Biochemist: The target is a C-type lysozyme inhibitor domain-containing protein from Methylobacterium, with this sequence: MVTRLRIVVLAAGLIPATALAQPQRNTVVFACPGGARLSVEFAVGDFTQPAVVHPPSGPAVSLKPQPAADGFRYGDGTRELRGRGNDVTWSDGAAPPLACTSGRR

The starting binder is a nanobody, numbered sequentially along its chain: QVQLVESGGGLVQAGGSLRLSCTASGRTFSISAMAWFRQAPGKEREFLATVSWSSGSAYYMDSVKGRFTISRDKGKNTVYLQMDSLKPEDTAVYYCTAKTNPFESYDYWGQGTQVTVSS

Modelled complex:
């Protein structure tokens, strides 16, 4: 008497990864003084998600949203991206803030 | 396009609580965030808290963090400000506001509701 059962690892090939539709993100490139560029990834439709800032130099950084009376602000206590519309100010705590602008968002 | 009406203001003793409501009407589908501001006599308007319309996530200024709670009910097109542990310095006109573009200014403003905290 041999009971054979098989295995069936049902590979959960079902990915209703549906619910995994990530928040859509936009990348905006800002022109800064001296020909430098700053690019930022924003979450579309939910400003309470982090923004990822690619500074003119140095590594990218993920910054949490912060309260702002006008426009938006993202920061981690040392670095800050603050802006409204097409204009942003980037501060990394070490140098004077950079005032940068984009043609659209 | 969006109209906002606040309610729930009044007189309350220090240490007490009050809940403000603000109901939106009009093109409410376009709202991205709602917020509360206040203005005391002779002072600049102060931003207090904001809530994302889609996610319900909330952000607070340090002056009210831990005492005030902003929340929203999308089904009623209403934002709330629960104010606990009220102090005389919380006395002000409180304004409900909304914006359609999250990266711009708050464009829609209610008429304000007075909150008076007596010592």
């Amino acid at each position: 008497m041999v009971t054979r059962l098989r295995i069936v690892v049902l590979a959960a090939g079902l990915i209703p990864a549906t619910a995994l539709a990530q928040p859509q993100r936009n990348t905006v490139v800002f022109a800064c003084p001296g020909g430098a560029r700053l690019s930022v990834e924003f979450a579309v439709g939910d400003f309470t998600q982090p923004a990822v800032v690619h500074p003119p130099s140095g590594p990218a950084v993920s910054l949490k949203p912060q309260p702002a009376a006008d426009g938006f602000r993202y920061g981690d206590g040392t670095r800050e991206l603050r802006g409204r519309g097409n204009d942003v100010t980037w501060s990394d705590g070490a140098a004077p803030p950079l005032a940068c602008t984009s043609g659209r968002r | 396009q969006v109209q906002l009406v606040e309610s729930g203001g009044g007189l309350v003793q220090a240490g007490g609580s009050l809940r403000l409501s603000c109901t939106a009407s009009g093109r409410t589908f376009s709202i991205s965030a709602m917020a509360w501001f206040r203005q005391a006599p002779g002072k600049e308007r102060e931003f207090l808290a904001t809530v994302s319309w889609s996610s319900g996530s909330a952000y607070y200024m340090d002056s009210v963090k831990g005492r005030f709670t902003i929340s929203r009910d999308k089904g009623k097109n209403t934002v709330y400000l629960q104010m606990d542990s009220l102090k005389p310095e919380d006395t002000a006109v409180y304004y409900c506001t909304a914006k359609t573009n999250p990266f711009e200014s708050y464009d829609y403003w209610g008429q304000g509701t007075q909150v008076t905290v007596s010592s």

Structural biologist: Every structure and every effect on binding here is a computational prediction, not a measurement.

Biochemist: The first round makes S52->N in CDR2 and Y106->A in CDR3. S52 rests against target F47, and Y106 grazes target A68 and A69. Does the pair improve complementarity?

Structural biologist: No, predicted binding is far worse, and no reliable pose emerges. Asparagine may crowd target F47, or alanine may remove support for CDR3. We keep the starting design.

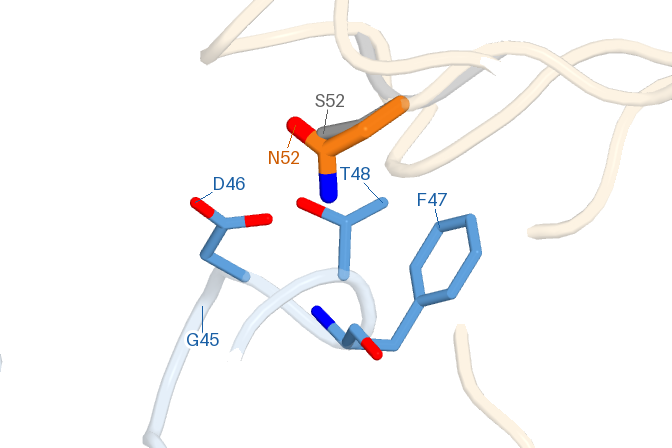
S52->N overlaid on the earlier pose near target D46 and F47, with the old side chain gray, the new one orange and target residues blue. Each close-up shows one of several predicted models, with close polar atoms joined by dashes; the discussion ignores those that don't recur across predictions.

Biochemist: Next come S32->N in CDR1 and V51->G in CDR2. S32 only brushes target F47, and V51 has no lasting target contact. Do they reduce affinity?

Structural biologist: No, they raise predicted affinity. N32 hydrogen bonds to the backbone of target V44, and G51 lightly touches target F47. The longer amide plausibly reaches a partner that serine cannot, though glycine may contribute too. This becomes the working design.

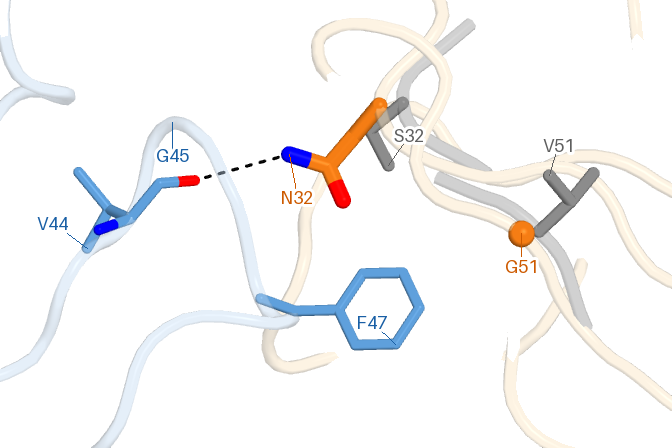
S32->N and V51->G with target V44, G45 and F47.

Biochemist: How do F29->S in CDR1 and Y59->R in CDR2 affect affinity? F29 makes no steady target contact, while Y59 lies against target T48, P65 and P67.

Structural biologist: They probably lower it greatly. R59 keeps target P67 and hydrogen bonds to the P65 backbone, while S29 stays out of contact. Binder S52 picks up target T48, but S54 loses its bond to the target G45 backbone. Removing F29 might unsettle CDR1, though either change could be responsible. Neither is kept.

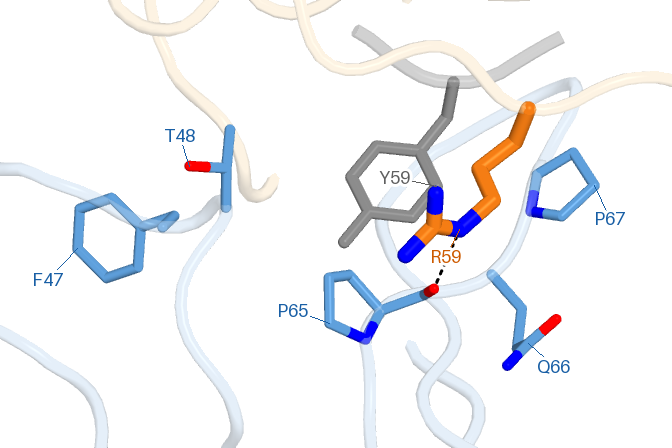
Y59->R with target T48, P65 and P67.

Biochemist: What happens to binding when Y59->R, again replacing the ring on target T48, P65 and P67, comes with T100->V? T100, in CDR3, has no regular target partner.

Structural biologist: It likely falls sharply, and the complex cannot be placed with confidence. Losing the tyrosine's flat packing surface may be costly in this setting, but no new contacts are available to confirm that. The working design stands.

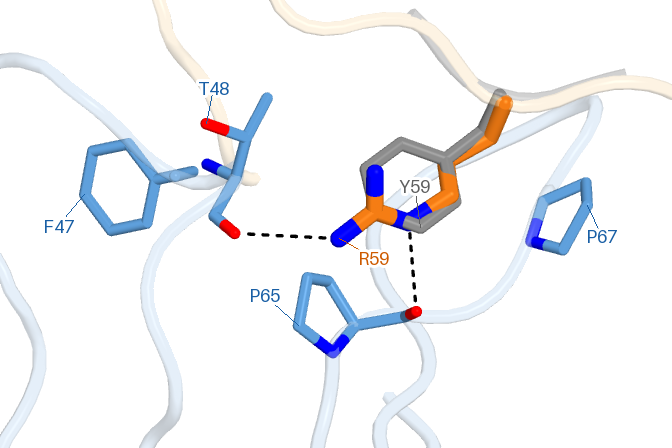
Y59->R with target F47, T48, P65 and P67.

Biochemist: T50, in CDR2, leans on target F47, and K99, in CDR3, hydrogen bonds to the target G71 backbone. Is the variant with T50->A and K99->Y a stronger binder?

Structural biologist: No, it is predicted to be much weaker, with no dependable pose. Alanine offers less surface to target F47, and a rigid tyrosine is unlikely to reproduce the bond from lysine's flexible amine. Both are dropped.

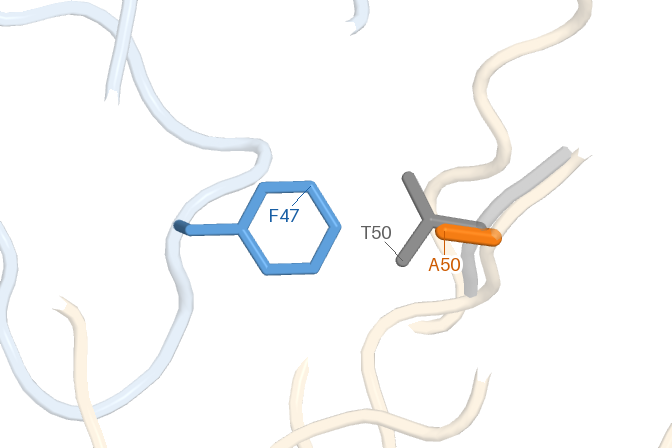
T50->A overlaid on the earlier pose beside target F47.

Biochemist: Now G51->W and F103->Y. G51 skims target F47. F103, in CDR3, sits against target F42, V44 and F72 and shares a backbone hydrogen bond with G85. Does the fit improve?

Structural biologist: No, modelled binding worsens. W51 finds no stable target contact. Y103 keeps target F42, F72 and G85, trades V44 for F47 and bonds to the A43 backbone. Binder N32 and S54 gain bonds to target G45 and D46 respectively, but binder S52 and S55 lose theirs to D46, and S57 leaves target T48. That reshuffling may outweigh the gains, so we move on without them.

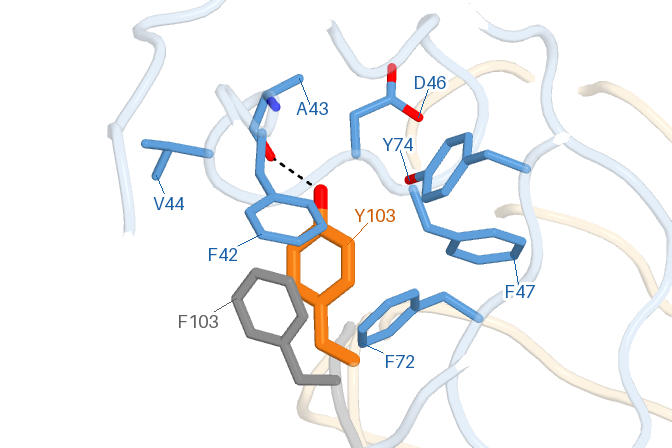
F103->Y with target F42, A43, V44, F47 and F72.

Biochemist: Take T100->V with P102->F, both in CDR3. T100 has no steady contact, and P102 rests on target V44. Do these weaken binding?

Structural biologist: No, predicted affinity rises. F102 nestles among target F42, V44, F47, F72 and Y74, while V100 stays off the target. The ring probably fills a hydrophobic, largely aromatic patch that proline only reaches at its edge, although valine's share is unresolved. Both enter the working design.

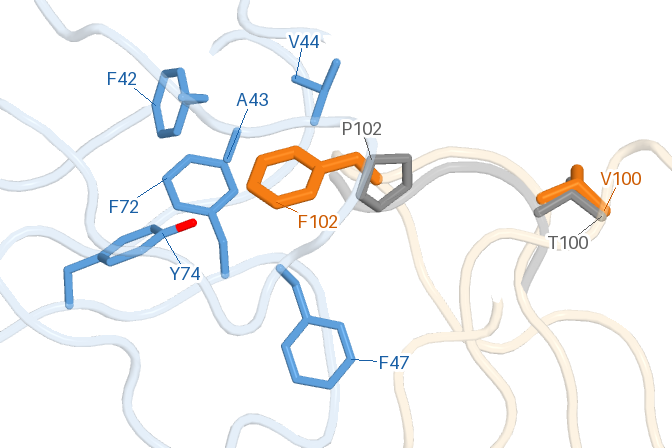
P102->F and T100->V with target F42, V44, F47, F72 and Y74.

Biochemist: S54, in CDR2, bonds to the target G45 backbone, and F102 occupies that aromatic patch. How do S54->R and F102->L shift affinity?

Structural biologist: They probably reduce it a great deal. R54 merely grazes target G45, and L102 keeps target F42, F47 and F72 but misses V44 and Y74. Binder F103 also loses target V44, and E104 its salt bridge to target R84. Leucine seems to underfill the patch, and arginine fails to replace serine's bond. We retain neither.

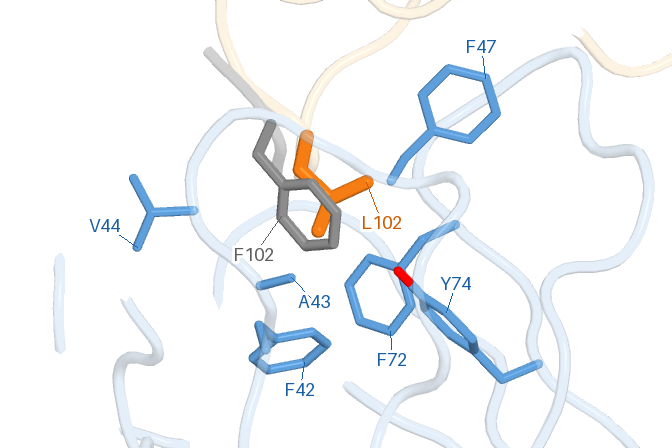
F102->L with target F42, V44, F47, F72 and Y74.

Biochemist: What becomes of binding with A33->F in CDR1 and S55->Q in CDR2? A33 touches target F47, and S55 hydrogen bonds to target D46.

Structural biologist: It likely drops steeply, with no trustworthy pose. Both changes put longer side chains where short ones already reach the target, so crowding is a reasonable guess. The working design stays.

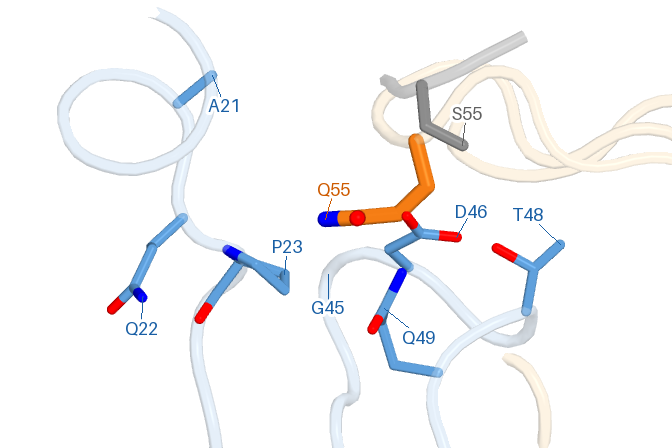
S55->Q overlaid on the earlier pose near target G45, D46 and T48.

Biochemist: Consider S54->G and F103->W. S54 has its bond to the target G45 backbone, and F103 contacts target F42, V44, F72 and G85. Is this variant stronger?

Structural biologist: No, it is computed to be far weaker. G54 loses contact with the target. W103 holds target F42, V44, F72 and the G85 backbone bond, and reaches R105. With so much preserved there, I suspect the missing serine hydroxyl, though tryptophan's bulk could also cost something. Both are discarded.

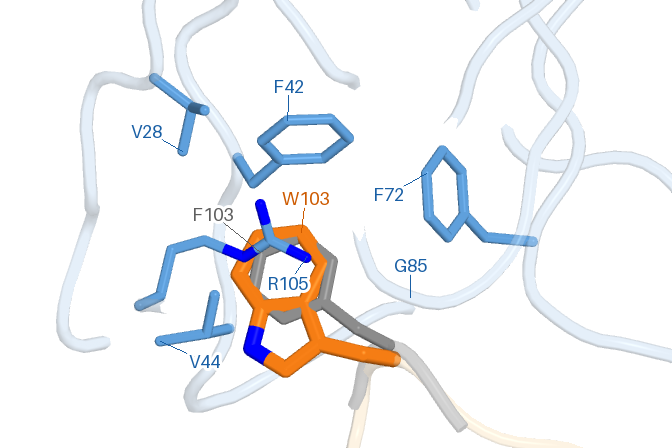
F103->W with target F42, V44, F72, G85 and R105.

Biochemist: S57, in CDR2, lies against target T48, and Y106 now rests on target A69. Do S57->T and Y106->M improve complementarity?

Structural biologist: No, predicted binding deteriorates badly, and the pose is uncertain. Threonine's extra methyl may be awkward beside target T48, or methionine may be a poor substitute for a flat ring. Neither carries forward.

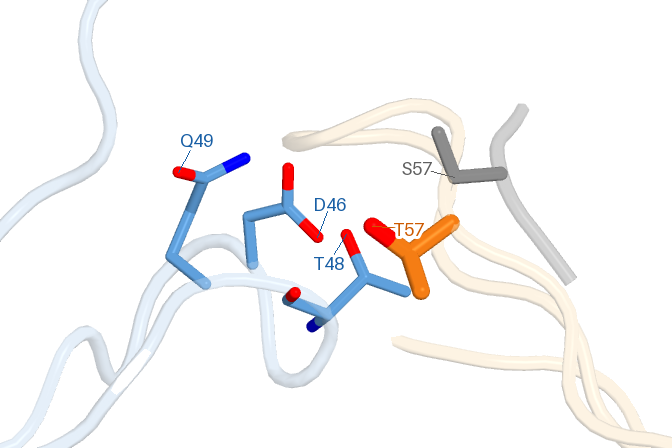
S57->T overlaid on the earlier pose near target D46, T48 and Q49.

Biochemist: Then T50->S and S52->E. Both original residues touch target F47, and S52 also bonds to target D46. Does affinity suffer?

Structural biologist: Yes, the predicted loss is large. S50 no longer holds target F47, and E52 puts a negative charge near target D46, which probably repels it. Binder N32, A33 and framework F37 also lose target V44, F47 and A69, respectively. We keep the working design.

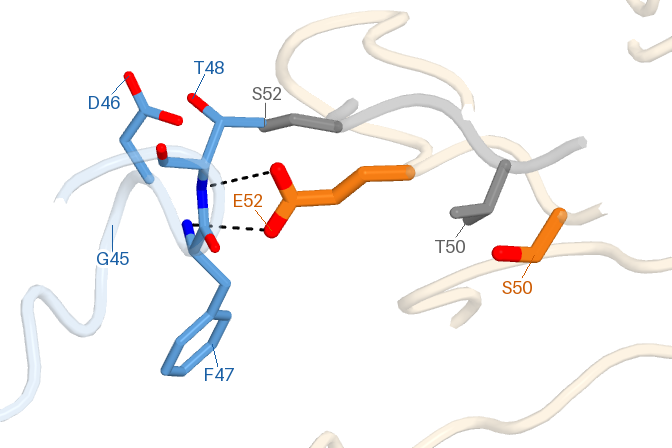
S52->E and T50->S with target D46, F47 and T48.

Biochemist: How do S52->G and K99->S alter affinity? S52 contacts target D46 and F47, and K99 bonds to the target G71 backbone.

Structural biologist: They probably cut it severely, and no convincing pose forms. Glycine has no hydroxyl to offer target D46, and serine is presumably too short to reach target G71. These are set aside.

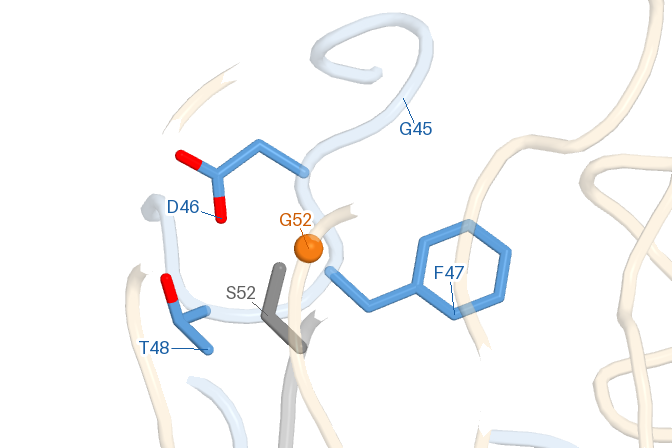
S52->G with target G45, D46, F47 and T48.

Biochemist: What happens with Y59->R plus N101->D in CDR3? Y59 currently covers target F47, T48, P65 and P67, while N101 has no persistent contact.

Structural biologist: Binding likely goes up. R59 packs only against target P67, D101 just reaches target R105, and binder F103 gains target V28. Aspartate may benefit from the nearby positive charge, but these contacts don't fully explain the gain. Since R59 appeared in losing variants earlier, its effect may depend on the accompanying changes. Both join the working design.

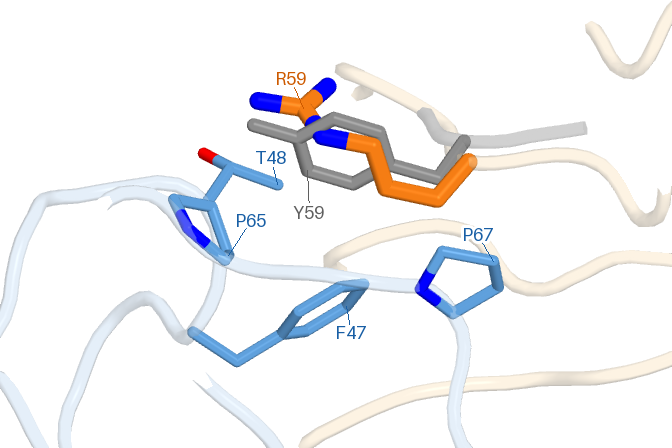
Y59->R with target F47, T48, P65 and P67.

Biochemist: S52 still contacts target D46 and F47, and S105, in CDR3, hydrogen bonds to target D70. Do S52->T and S105->T make a stronger binder?

Structural biologist: No, a far weaker one is predicted, and the pose moves. T52 only skims target F47, and T105 only brushes target D70 and R84. Binder S54 loses its bond to target G45, and S55 its bonds to target D46 and T48. Threonine keeps the hydroxyl, but its branching may not fit at one or both sites. The serines stay.

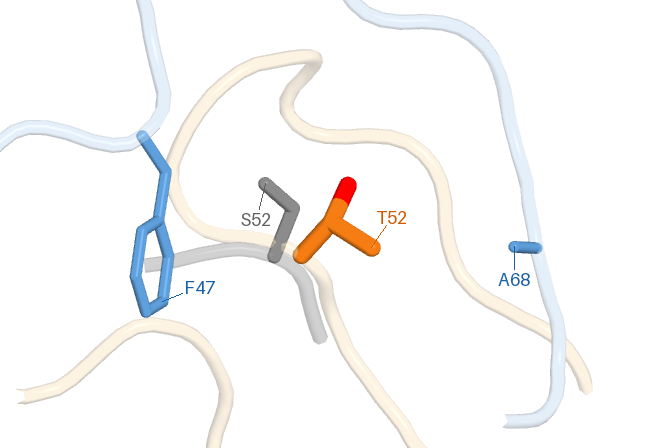
S52->T with the old binder overlaid on the new pose, near target F47 and A68.

Biochemist: F103 contacts target V28, F42, V44, F72 and R104, with its backbone bond to G85, and S105 bonds to target D70. Do F103->D and S105->D improve the match?

Structural biologist: No, expected binding is much worse, without a credible pose. Despite the target's nearby arginines, D103 would put charge on a hydrophobic surface and D105 would face acidic target D70. Both look unfavorable, and neither is kept.

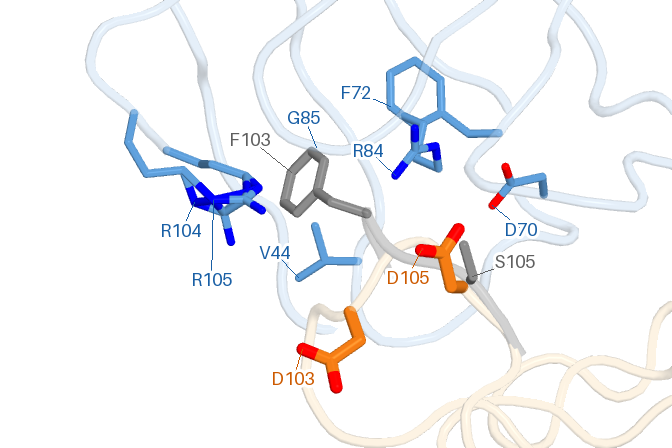
F103->D and S105->D overlaid on the earlier pose near target V44, D70, F72 and R104.

Biochemist: Do F102->W and Y106->L lower affinity? F102 sits among target F42, V44, F47, F72 and Y74, and Y106 lies on target A69.

Structural biologist: Yes, substantially in the prediction, and the pose is unresolved. Tryptophan may be too broad for the patch, or leucine may lack the shape needed at 106. The working design holds.

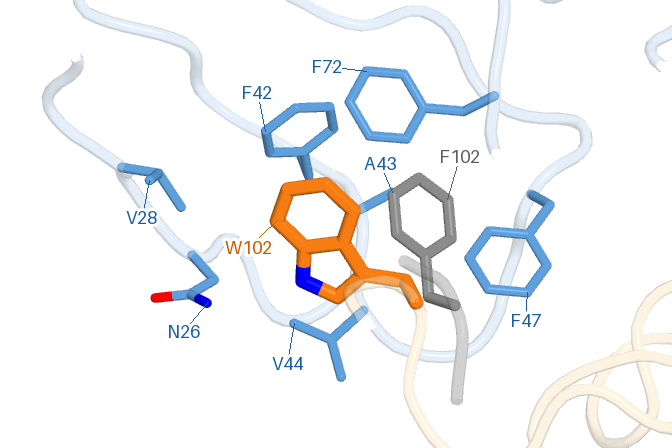
F102->W with target F42, V44, F47 and F72.

Biochemist: And how does affinity respond to F102->W, at that same patch, with A33->V? A33 packs against target F47.

Structural biologist: It probably falls a long way. V33 loses target F47. W102 touches target F47, P65, F72 and Y74 and hydrogen bonds to Y74, but gives up F42 and V44. Binder N32 loses its bond to target V44, and F103 leaves target V28. The larger side chains seem to displace useful contacts, so both are rejected.

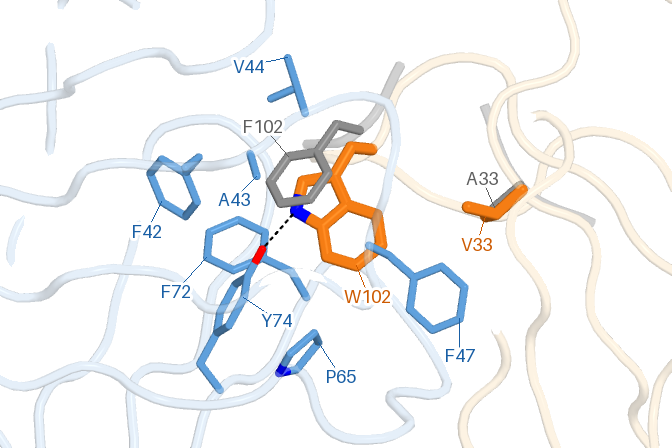
F102->W and A33->V with target F42, V44, F47, F72 and Y74.

Biochemist: Which design is best overall?

Structural biologist: The one carrying S32->N, V51->G, Y59->R, T100->V, N101->D and P102->F. It has a confidently modelled interface and is predicted to bind far better than the start. Its sequence is: QVQLVESGGGLVQAGGSLRLSCTASGRTFSINAMAWFRQAPGKEREFLATGSWSSGSARYMDSVKGRFTISRDKGKNTVYLQMDSLKPEDTAVYYCTAKVDFFESYDYWGQGTQVTVSS

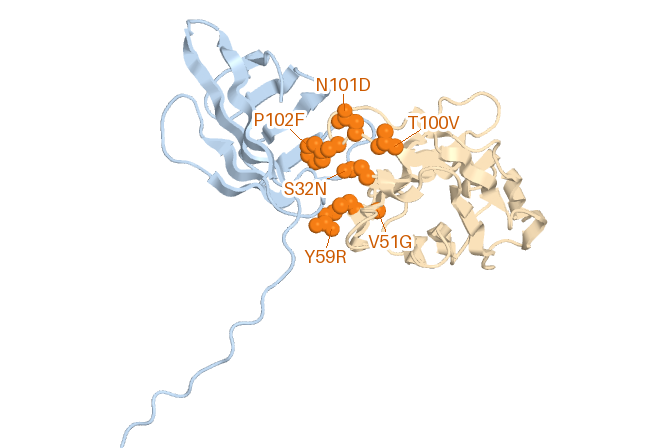
The final complex, with the target pale blue, the binder pale orange and side chains that differ from the start as orange spheres.

Biochemist: What does this target want from a binder?

Structural biologist: Changes came in pairs, so individual preferences are inferences. The predictions favor phenylalanines at binder 102 and 103, covering the hydrophobic surface around target F42, V44 and F72. Around the target loop from V44 to T48, they favor compact residues: binder A33 and T50 against target F47, N32 bonding to the target backbone, and serines at 52, 54, 55 and 57 for hydrogen bonds and close packing.

Along target P67 to G71, they favor packing from the binder's own F37, F47, M61 and Y106, with hydrogen bonds from K99, S105 and the E104 backbone. Binder 59 can be tyrosine or, in some settings, arginine.

They disfavor acidic residues facing target D46 or D70, extra bulk beside target F47, loss of the serine hydroxyls, and replacement of binder F102, F103 or Y106, even with other hydrophobic side chains.